Side-chain changes in a minibinder against a Pseudokineococcus anti-anti-sigma factor

The target was an anti-anti-sigma factor from Pseudokineococcus.

Target sequence: MGGVSDLGRPGSAPDEGTPVAPHEVAASHDGPLPSLEVVTADDGTGTLFLRGEVDLHAVETAGPDLDERLRTVATVHSGDVTFIDSMGLHCLITAAVAARGRQEKVRLVRPSRPVVQMLEITAMSDFFAVED

Starting minibinder sequence: MNRVFRILKKYFRDGDPEEKRRLQLLERYARNGKDPVEVLADAIAFLYEKFRINPDRPEDQEEVRELFREFSEIFYEYLEEAQ

Predicted complex (target, then binder):
Amino acid sequence: MGGVSDLGRPGSAPDEGTPVAPHEVAASHDGPLPSLEVVTADDGTGTLFLRGEVDLHAVETAGPDLDERLRTVATVHSGDVTFIDSMGLHCLITAAVAARGRQEKVRLVRPSRPVVQMLEITAMSDFFAVED
Amino acid sequence: MNRVFRILKKYFRDGDPEEKRRLQLLERYARNGKDPVEVLADAIAFLYEKFRINPDRPEDQEEVRELFREFSEIFYEYLEEAQ
């Protein structure tokens, strides 16, 4: 019927909650980093991190002021991107356009294959300074 | 800008009602003075969404690649002039 958690045990349920204690990778999961994040330096310069699946969910999770933050971006790190769609493309374009208004090119640092292929397919690679 | 919408209308002539509505809305924004660079960005994203090109097999859609190249050239011209 009810399992261990059902029996009102002495409150050892947490064992299961920290089980594997931790020795192992579970404790090393500090939580997944967000798929889309803009980190702002003290001088107001933004760095855009893209990770994993960059899609509508990633954009929604980043919050309502994302376009404003994207306009501060000078550098993009996208080496951990495994999938990117039109939502991610729009974010990169927003950053690139704002940087051109400052007479700069966004630095795109070691983009992963999905990012490179998307920019090649859409012929948008030249709007970025791609760096190894 | 007229060049952009001529291209979009060509590819969405047989599109579903939602795609046609979104295209009409984008065209209305352009006529009402929305920043041409933002209109182009929306158009490129819209095209990419429609053609959902698999990153592992982009070469299978040469016509779609040529379409994006044409849009990129228009976009580049706008950015150079907006310097």

All structures and binding effects described here were predicted by computation, and none was measured in an experiment.

Step 1 combined D42E, P58L and E80Q, and predicted binding was essentially unchanged. In the binder's third helix, Asp42 had formed a hydrogen bond with target His90, which the longer Glu42 only grazed. In the fourth helix, Gln80 lost the faint contact of Glu80 with target Arg100, and position 58 made no lasting contact in either form. Elsewhere, binder Glu38 gained a salt bridge to target Arg71, binder Glu49 a hydrogen bond to target Ser86, and binder Tyr76 a contact with Arg100. Gains and losses may have cancelled. The starting design remained the running best.

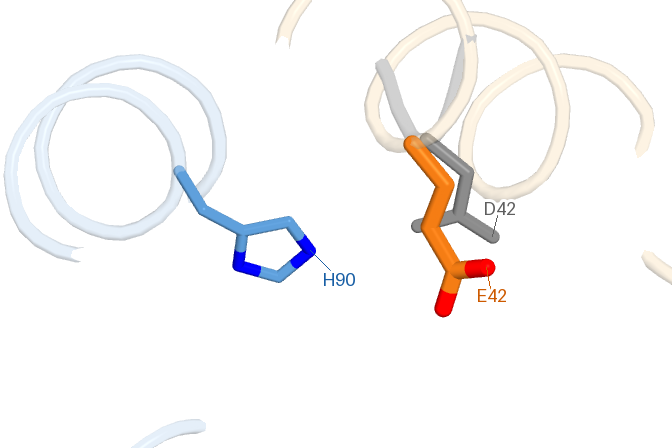
D42E beside target His90, with the old side chain in gray, the new one in orange and the target in blue. In every panel, a dashed line is a polar contact in that particular model; the description keeps to bonds found in a majority of the models.

Step 2 made F68I, which gave a poorer predicted binder. Phe68, in the binder's fourth helix, had rested against target Ile121 and Thr122, whereas the variant could not be placed reliably on the target. Isoleucine is also hydrophobic, but it probably lacked the reach and flat face of the ring. Phe68 was kept.

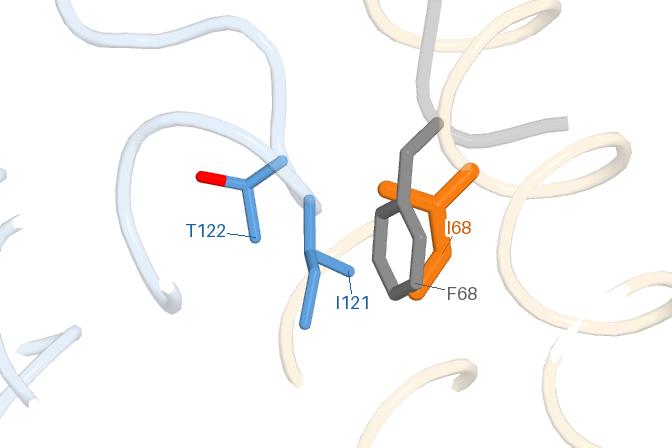
F68I with target Ile121 and Thr122.

Step 3 introduced Y48H, Y76F and Q83T, and predicted affinity decreased sharply. Tyr48, in the binder's third helix, had spanned target Asp85, Ser86, Leu89, Met118 and Thr122. Binder Tyr76 had lain against target Phe127, and the terminal Gln83 had brushed target Arg100 and Gln103. No dependable binding arrangement emerged for the variant. A smaller, more polar histidine might cover the broad site of Tyr48 poorly, but the three effects could not be separated. All were discarded.

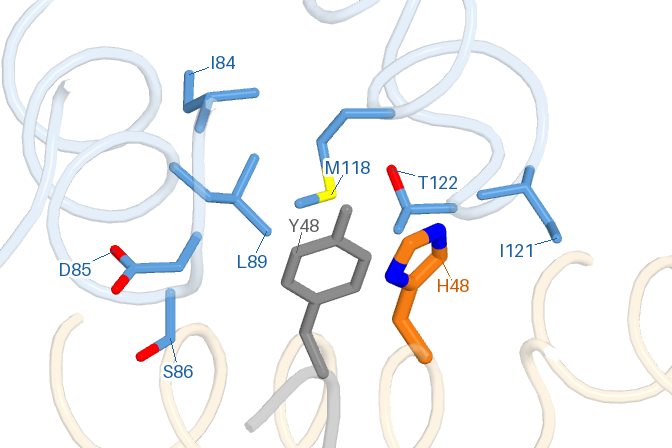
Y48H with target Ile84, Asp85, Ser86, Leu89, Met118, Ile121 and Thr122.

In step 4, F68M reduced predicted binding and was not kept. The fit of binder Phe68 against target Ile121 and Thr122 gave way to an uncertain complex. Methionine is longer and more flexible than isoleucine, so this second loss suggested that the site valued a rigid aromatic surface as well as hydrophobicity.

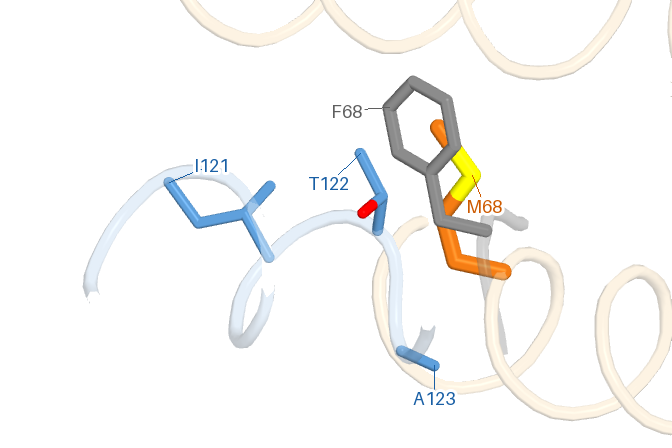
F68M with target Ile121, Thr122 and Ala123.

Step 5 tested A45L, and the variant was expected to be a weaker binder. Ala45, in the binder's third helix, had only just reached target Ser86 and Leu89. With leucine, the binder's position on the target was unresolved. Any spare room there may have been too shallow for so long a side chain. The change was dropped.

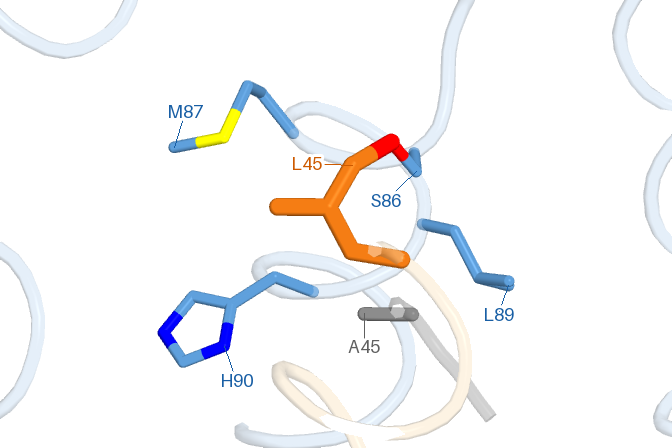
A45L with target Ser86, Met87, Leu89 and His90.

With I44K in step 6, the design was predicted to bind much more weakly. Ile44, in the binder's third helix, had made a hydrophobic contact with target Met124, and the lysine variant yielded no trustworthy complex. Burying a charge in nonpolar surroundings is costly, which was the likely cause. Ile44 was retained.

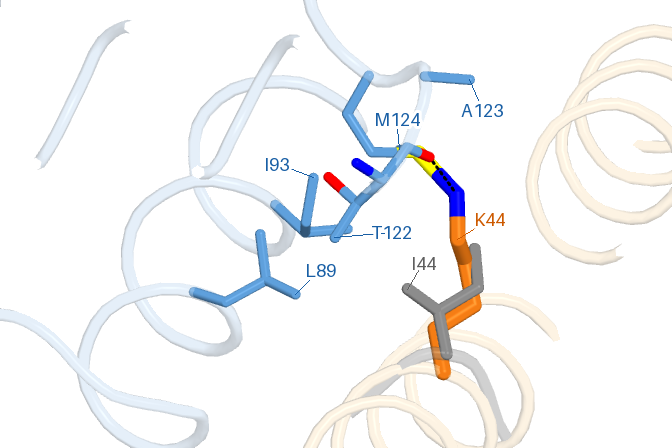
I44K with target Leu89, Ile93, Thr122, Ala123 and Met124.

Step 7 made A45V, and predicted binding was improved. Where binder Ala45 had skimmed target Ser86 and Leu89, Val45 sat firmly against both and also reached His90. Valine adds nonpolar bulk close to the backbone without extending as far as leucine, so it appeared to fill a shallow gap that leucine overfilled. This design became the running best.

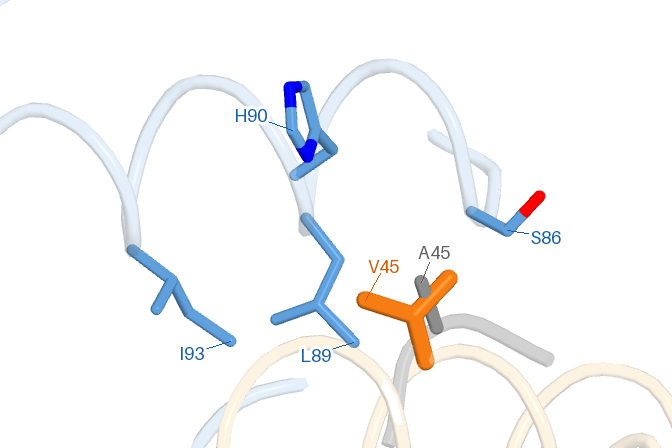
A45V with target Ser86, Leu89, His90 and Ile93.

Step 8 brought together V37D, A41W and F75E, which gave a far poorer predicted binder. In the binder's third helix, Val37 had contacted target Val97 and Ala41 had lightly touched target Ile93. In the fourth, Phe75 had covered target Met124 and Phe127. The variant could not be positioned with confidence. Two acids facing a hydrophobic surface and a tryptophan in the space of an alanine were all plausible causes, and none was carried forward.

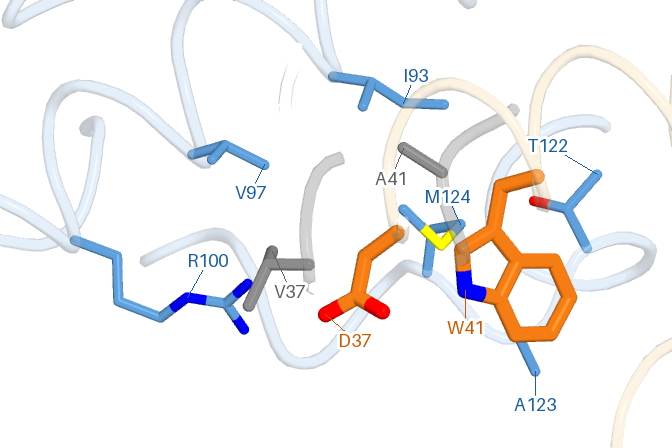
A41W and V37D with target Ile93, Val97, Arg100, Thr122, Ala123 and Met124.

In step 9, E49K, S72D and F75N together greatly reduced predicted binding. Glu49, in the binder's third helix, had been hydrogen-bonded to target Ser86. Ser72, in the fourth, had lain against target Ala123 and bonded to its backbone, while binder Phe75 had met target Met124 and Phe127. The new contacts could not be established. Reversing the charge at 49, adding one at 72 or replacing the ring at 75 with an amide could each have contributed. The running best stood.

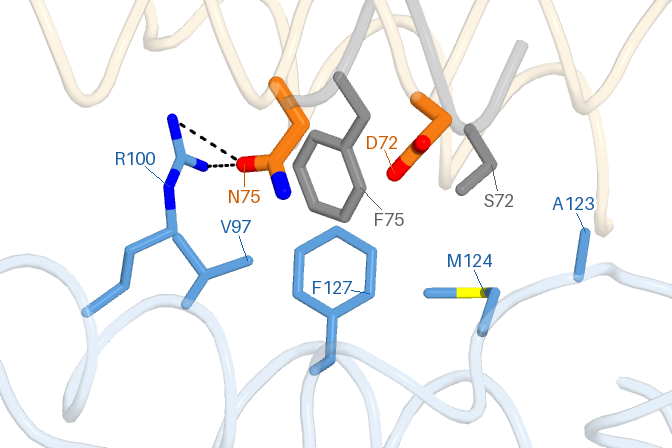
F75N and S72D with target Val97, Arg100, Ala123, Met124 and Phe127.

Step 10 made A82Y, with no appreciable effect on predicted affinity. Position 82, at the end of the binder's fourth helix, had no persistent target contact as either alanine or tyrosine. The added ring apparently found no partner, and it was not adopted.

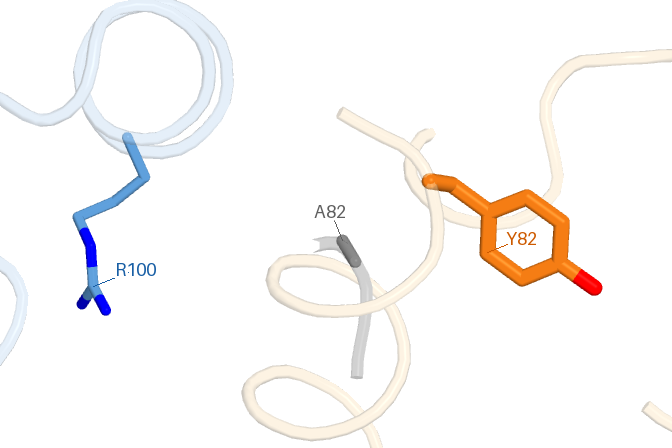
A82Y with target Arg100.

D42K, in step 11, also left predicted binding about the same. In the running best, binder Asp42 no longer held the bond to target His90 seen at the start, and Lys42 made no stable contact either. Tolerance of both a longer acid and a reversed charge suggested that this position contributed little. Asp42 stayed.

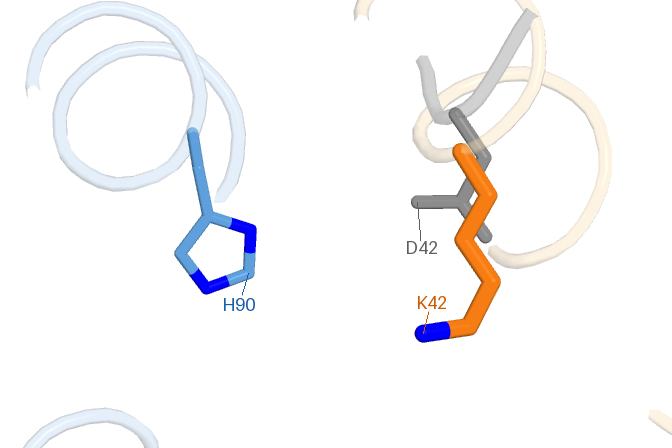
D42K with target His90.

Step 12 combined V37D, E49L and R65M, and the result was expected to be a much weaker binder. Binder Val37 had lain against target Val97, Glu49 had bonded to target Ser86, and Arg65, in the fourth helix, had marginally contacted target Ile121. The modelled complex was too uncertain to interpret. Aspartate suits a nonpolar partner poorly and leucine cannot make the side-chain hydrogen bond, but neither effect was isolated. The set was discarded.

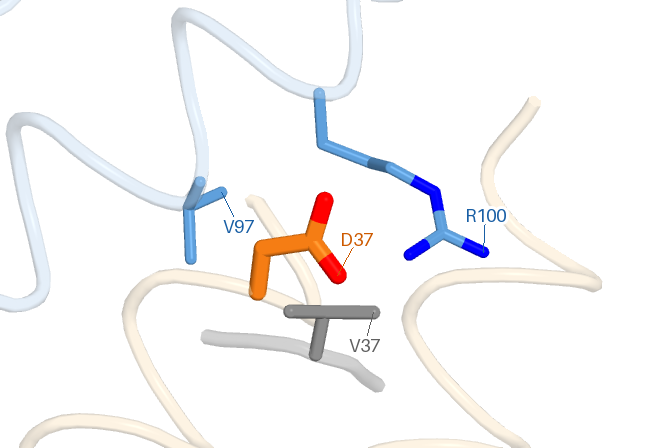
V37D with target Val97 and Arg100.

Step 13 tested E49M alone, and predicted affinity decreased. Binder Glu49 had both touched and hydrogen-bonded to target Ser86, whereas Met49 retained only a glancing contact. Binder Val45 also lost its contact with target Leu89. Because methionine is of similar length, the loss pointed to the carboxylate, which may also have steadied the neighbouring packing. Glu49 was kept.

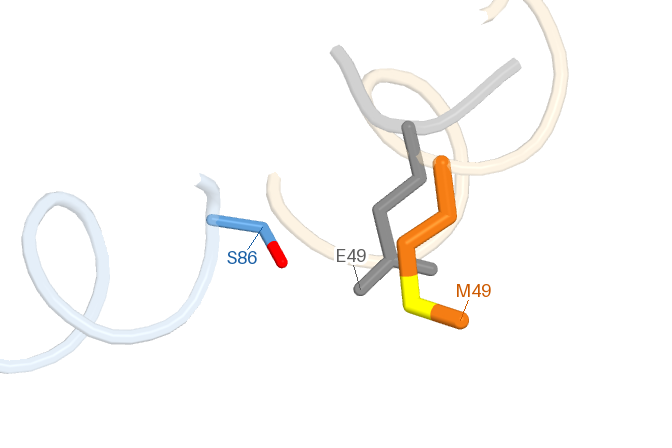
E49M with target Ser86.

Step 14 introduced N54V, Y76S and E80D, and the design was predicted to bind more tightly. Binder Glu80 had made no consistent contact, but Asp80 formed a salt bridge with target Arg100. Binder Tyr76 had by then only skimmed target Phe127, and Ser76 lightly touched both Phe127 and Arg100. Position 54, in a binder loop, stayed out of the interface, while binder Leu79 gained a contact with target Val97. The salt bridge was a plausible contributor, although this step alone could not apportion the gain. All three changes entered the running best.

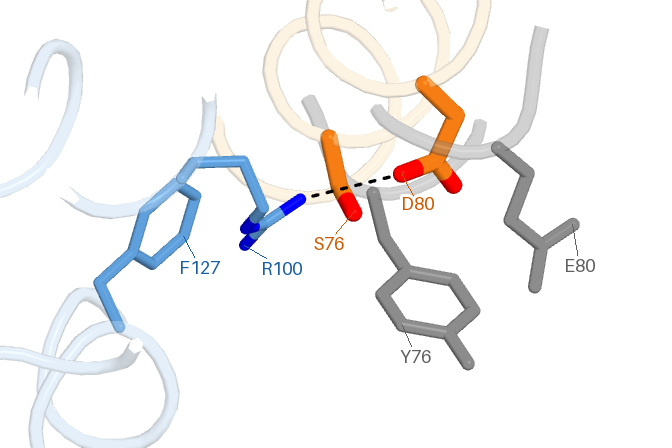
Y76S and E80D with target Arg100 and Phe127.

In step 15, the reversion D80E reduced predicted binding. The salt bridge from binder Asp80 to target Arg100 disappeared, and Glu80 found no replacement. Since the charge was the same, the shorter aspartate probably held its carboxylate in a better place for the arginine. This isolated a benefit of Asp80, which was retained, without showing whether Val54 or Ser76 also helped.

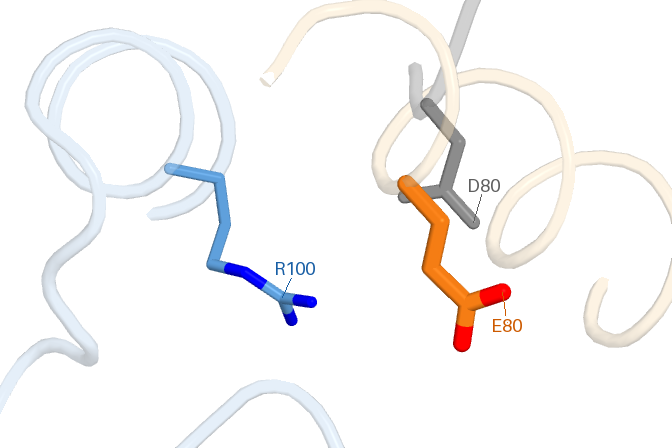
D80E with target Arg100.

Step 16 made F68L, and predicted affinity fell steeply. Binder Phe68 had still been lying against target Ile121 and Thr122, and the leucine variant had no well-defined placement. Isoleucine, methionine and leucine had now all lowered predicted binding here, supporting the inference that the site needed the size and shape of the ring. Phe68 remained.

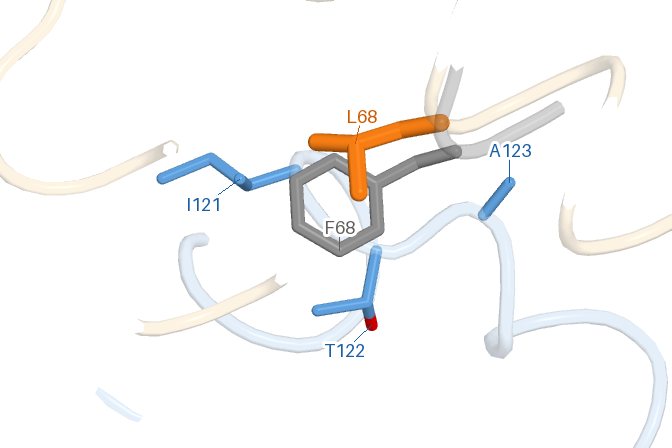
F68L, laid onto the earlier design's pose, with target Ile121, Thr122 and Ala123.

Step 17 made S72A, which gave a better predicted binder. Binder Ser72 had touched target Ala123 and formed a hydrogen bond with its backbone, and Ala72 kept the contact without the bond. That bond may not have repaid the cost of removing water from the hydroxyl. Alanine also favors a helix more than serine does, which could have steadied the fourth helix. The variant became the running best.

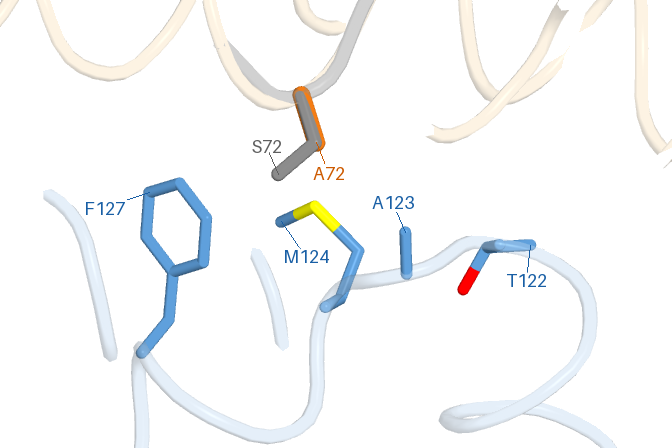
S72A with target Thr122, Ala123, Met124 and Phe127.

With V64A in step 18, the design was expected to be a weaker binder. Neither Val64 nor Ala64, in the binder's fourth helix, made sustained contact with the target, so direct contacts did not explain the result. Binder Ile44 gained a contact with target Ile93, while binder Leu79 lost its contact with target Val97. The smaller side chain may have altered how the binder's helices sat together. Val64 was kept.

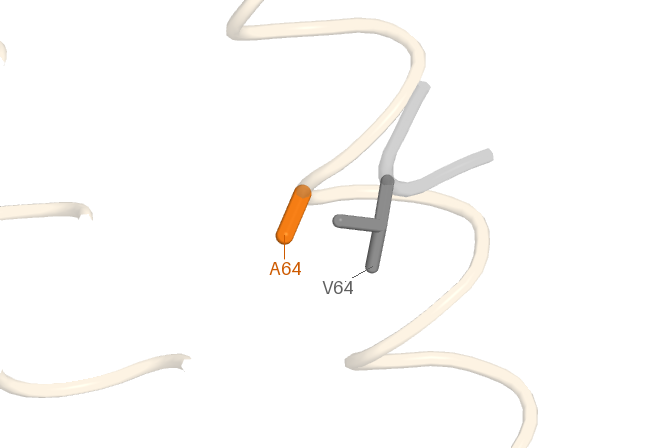
V64A, with no target residue close enough to be drawn.

Step 19 combined D56S, E63A and F75L, and predicted binding was roughly unchanged. Binder positions 56, in a loop, and 63, in the fourth helix, were outside the interface before and after. Phe75 had contacted target Ile93, Val97, Met124 and Phe127, and Leu75 kept all but Ile93. Binder Ile44 picked up Ile93 and binder Arg52 reached target Phe83, but the hydrogen bond from binder Glu49 to target Ser86 was lost. Leucine thus seemed an adequate hydrophobic substitute in this combination. The changes were not adopted.

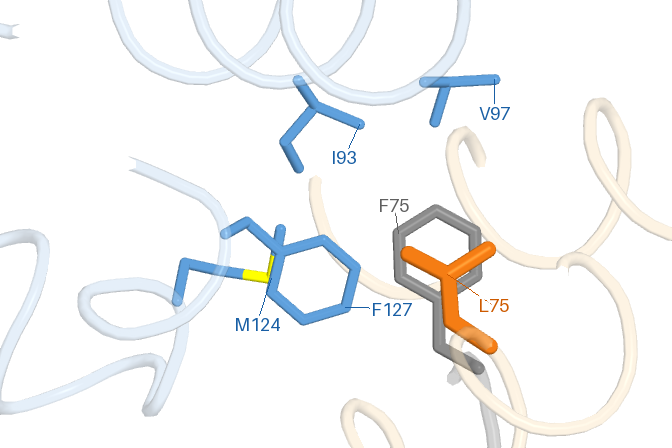
F75L with target Ile93, Val97, Met124 and Phe127.

The best design overall came from step 17 and carried A45V, N54V, S72A, Y76S and E80D. It was predicted to bind much more tightly than the starting design, with a confidently modelled interface.

Final minibinder sequence: MNRVFRILKKYFRDGDPEEKRRLQLLERYARNGKDPVEVLADAIVFLYEKFRIVPDRPEDQEEVRELFREFAEIFSEYLDEAQ

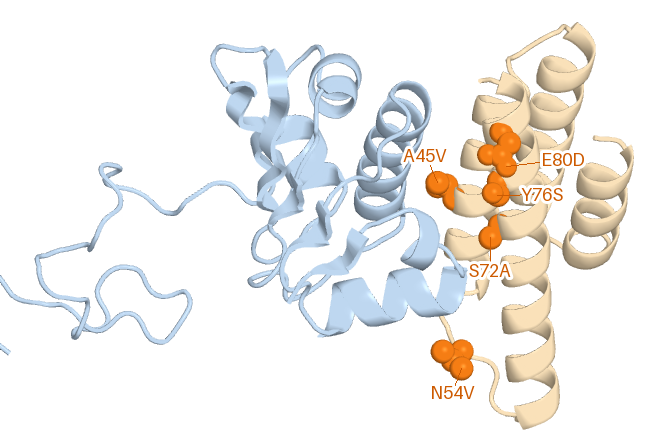
The final complex, with the target in pale blue, the binder in pale orange and side chains that differ from the start as orange spheres.

Overall, the predictions favored a closely fitted hydrophobic face on the binder's third and fourth helices. Binder Phe68 needed its ring against target Ile121 and Thr122. Binder Tyr48 covered the adjoining surface from target Asp85, Ser86 and Leu89 to Met118, Ile121 and Thr122, although it was never changed alone. Binder Val37, Phe75 and Leu79 shared the patch formed by target Ile93, Val97, Met124 and Phe127, and leucine appeared tolerable at 75. Compact side chains were preferred at close approaches: valine at binder position 45, against target Ser86, Leu89 and His90, and alanine at 72, against target Ala123.

The favored polar contacts were binder Glu49 with target Ser86 and binder Asp80 with target Arg100, while binder Arg52 rested against target Asp85. The changes tried at binder positions 42 and 82 made little difference. The predictions argued against aliphatic replacements at 68, leucine at 45, lysine at 44, methionine at 49, glutamate at 80 and trimming Val64 to alanine, even though it lay outside the interface. On the evidence of combined changes only, they also disfavored aspartate at 37 and charged or polar side chains at 75.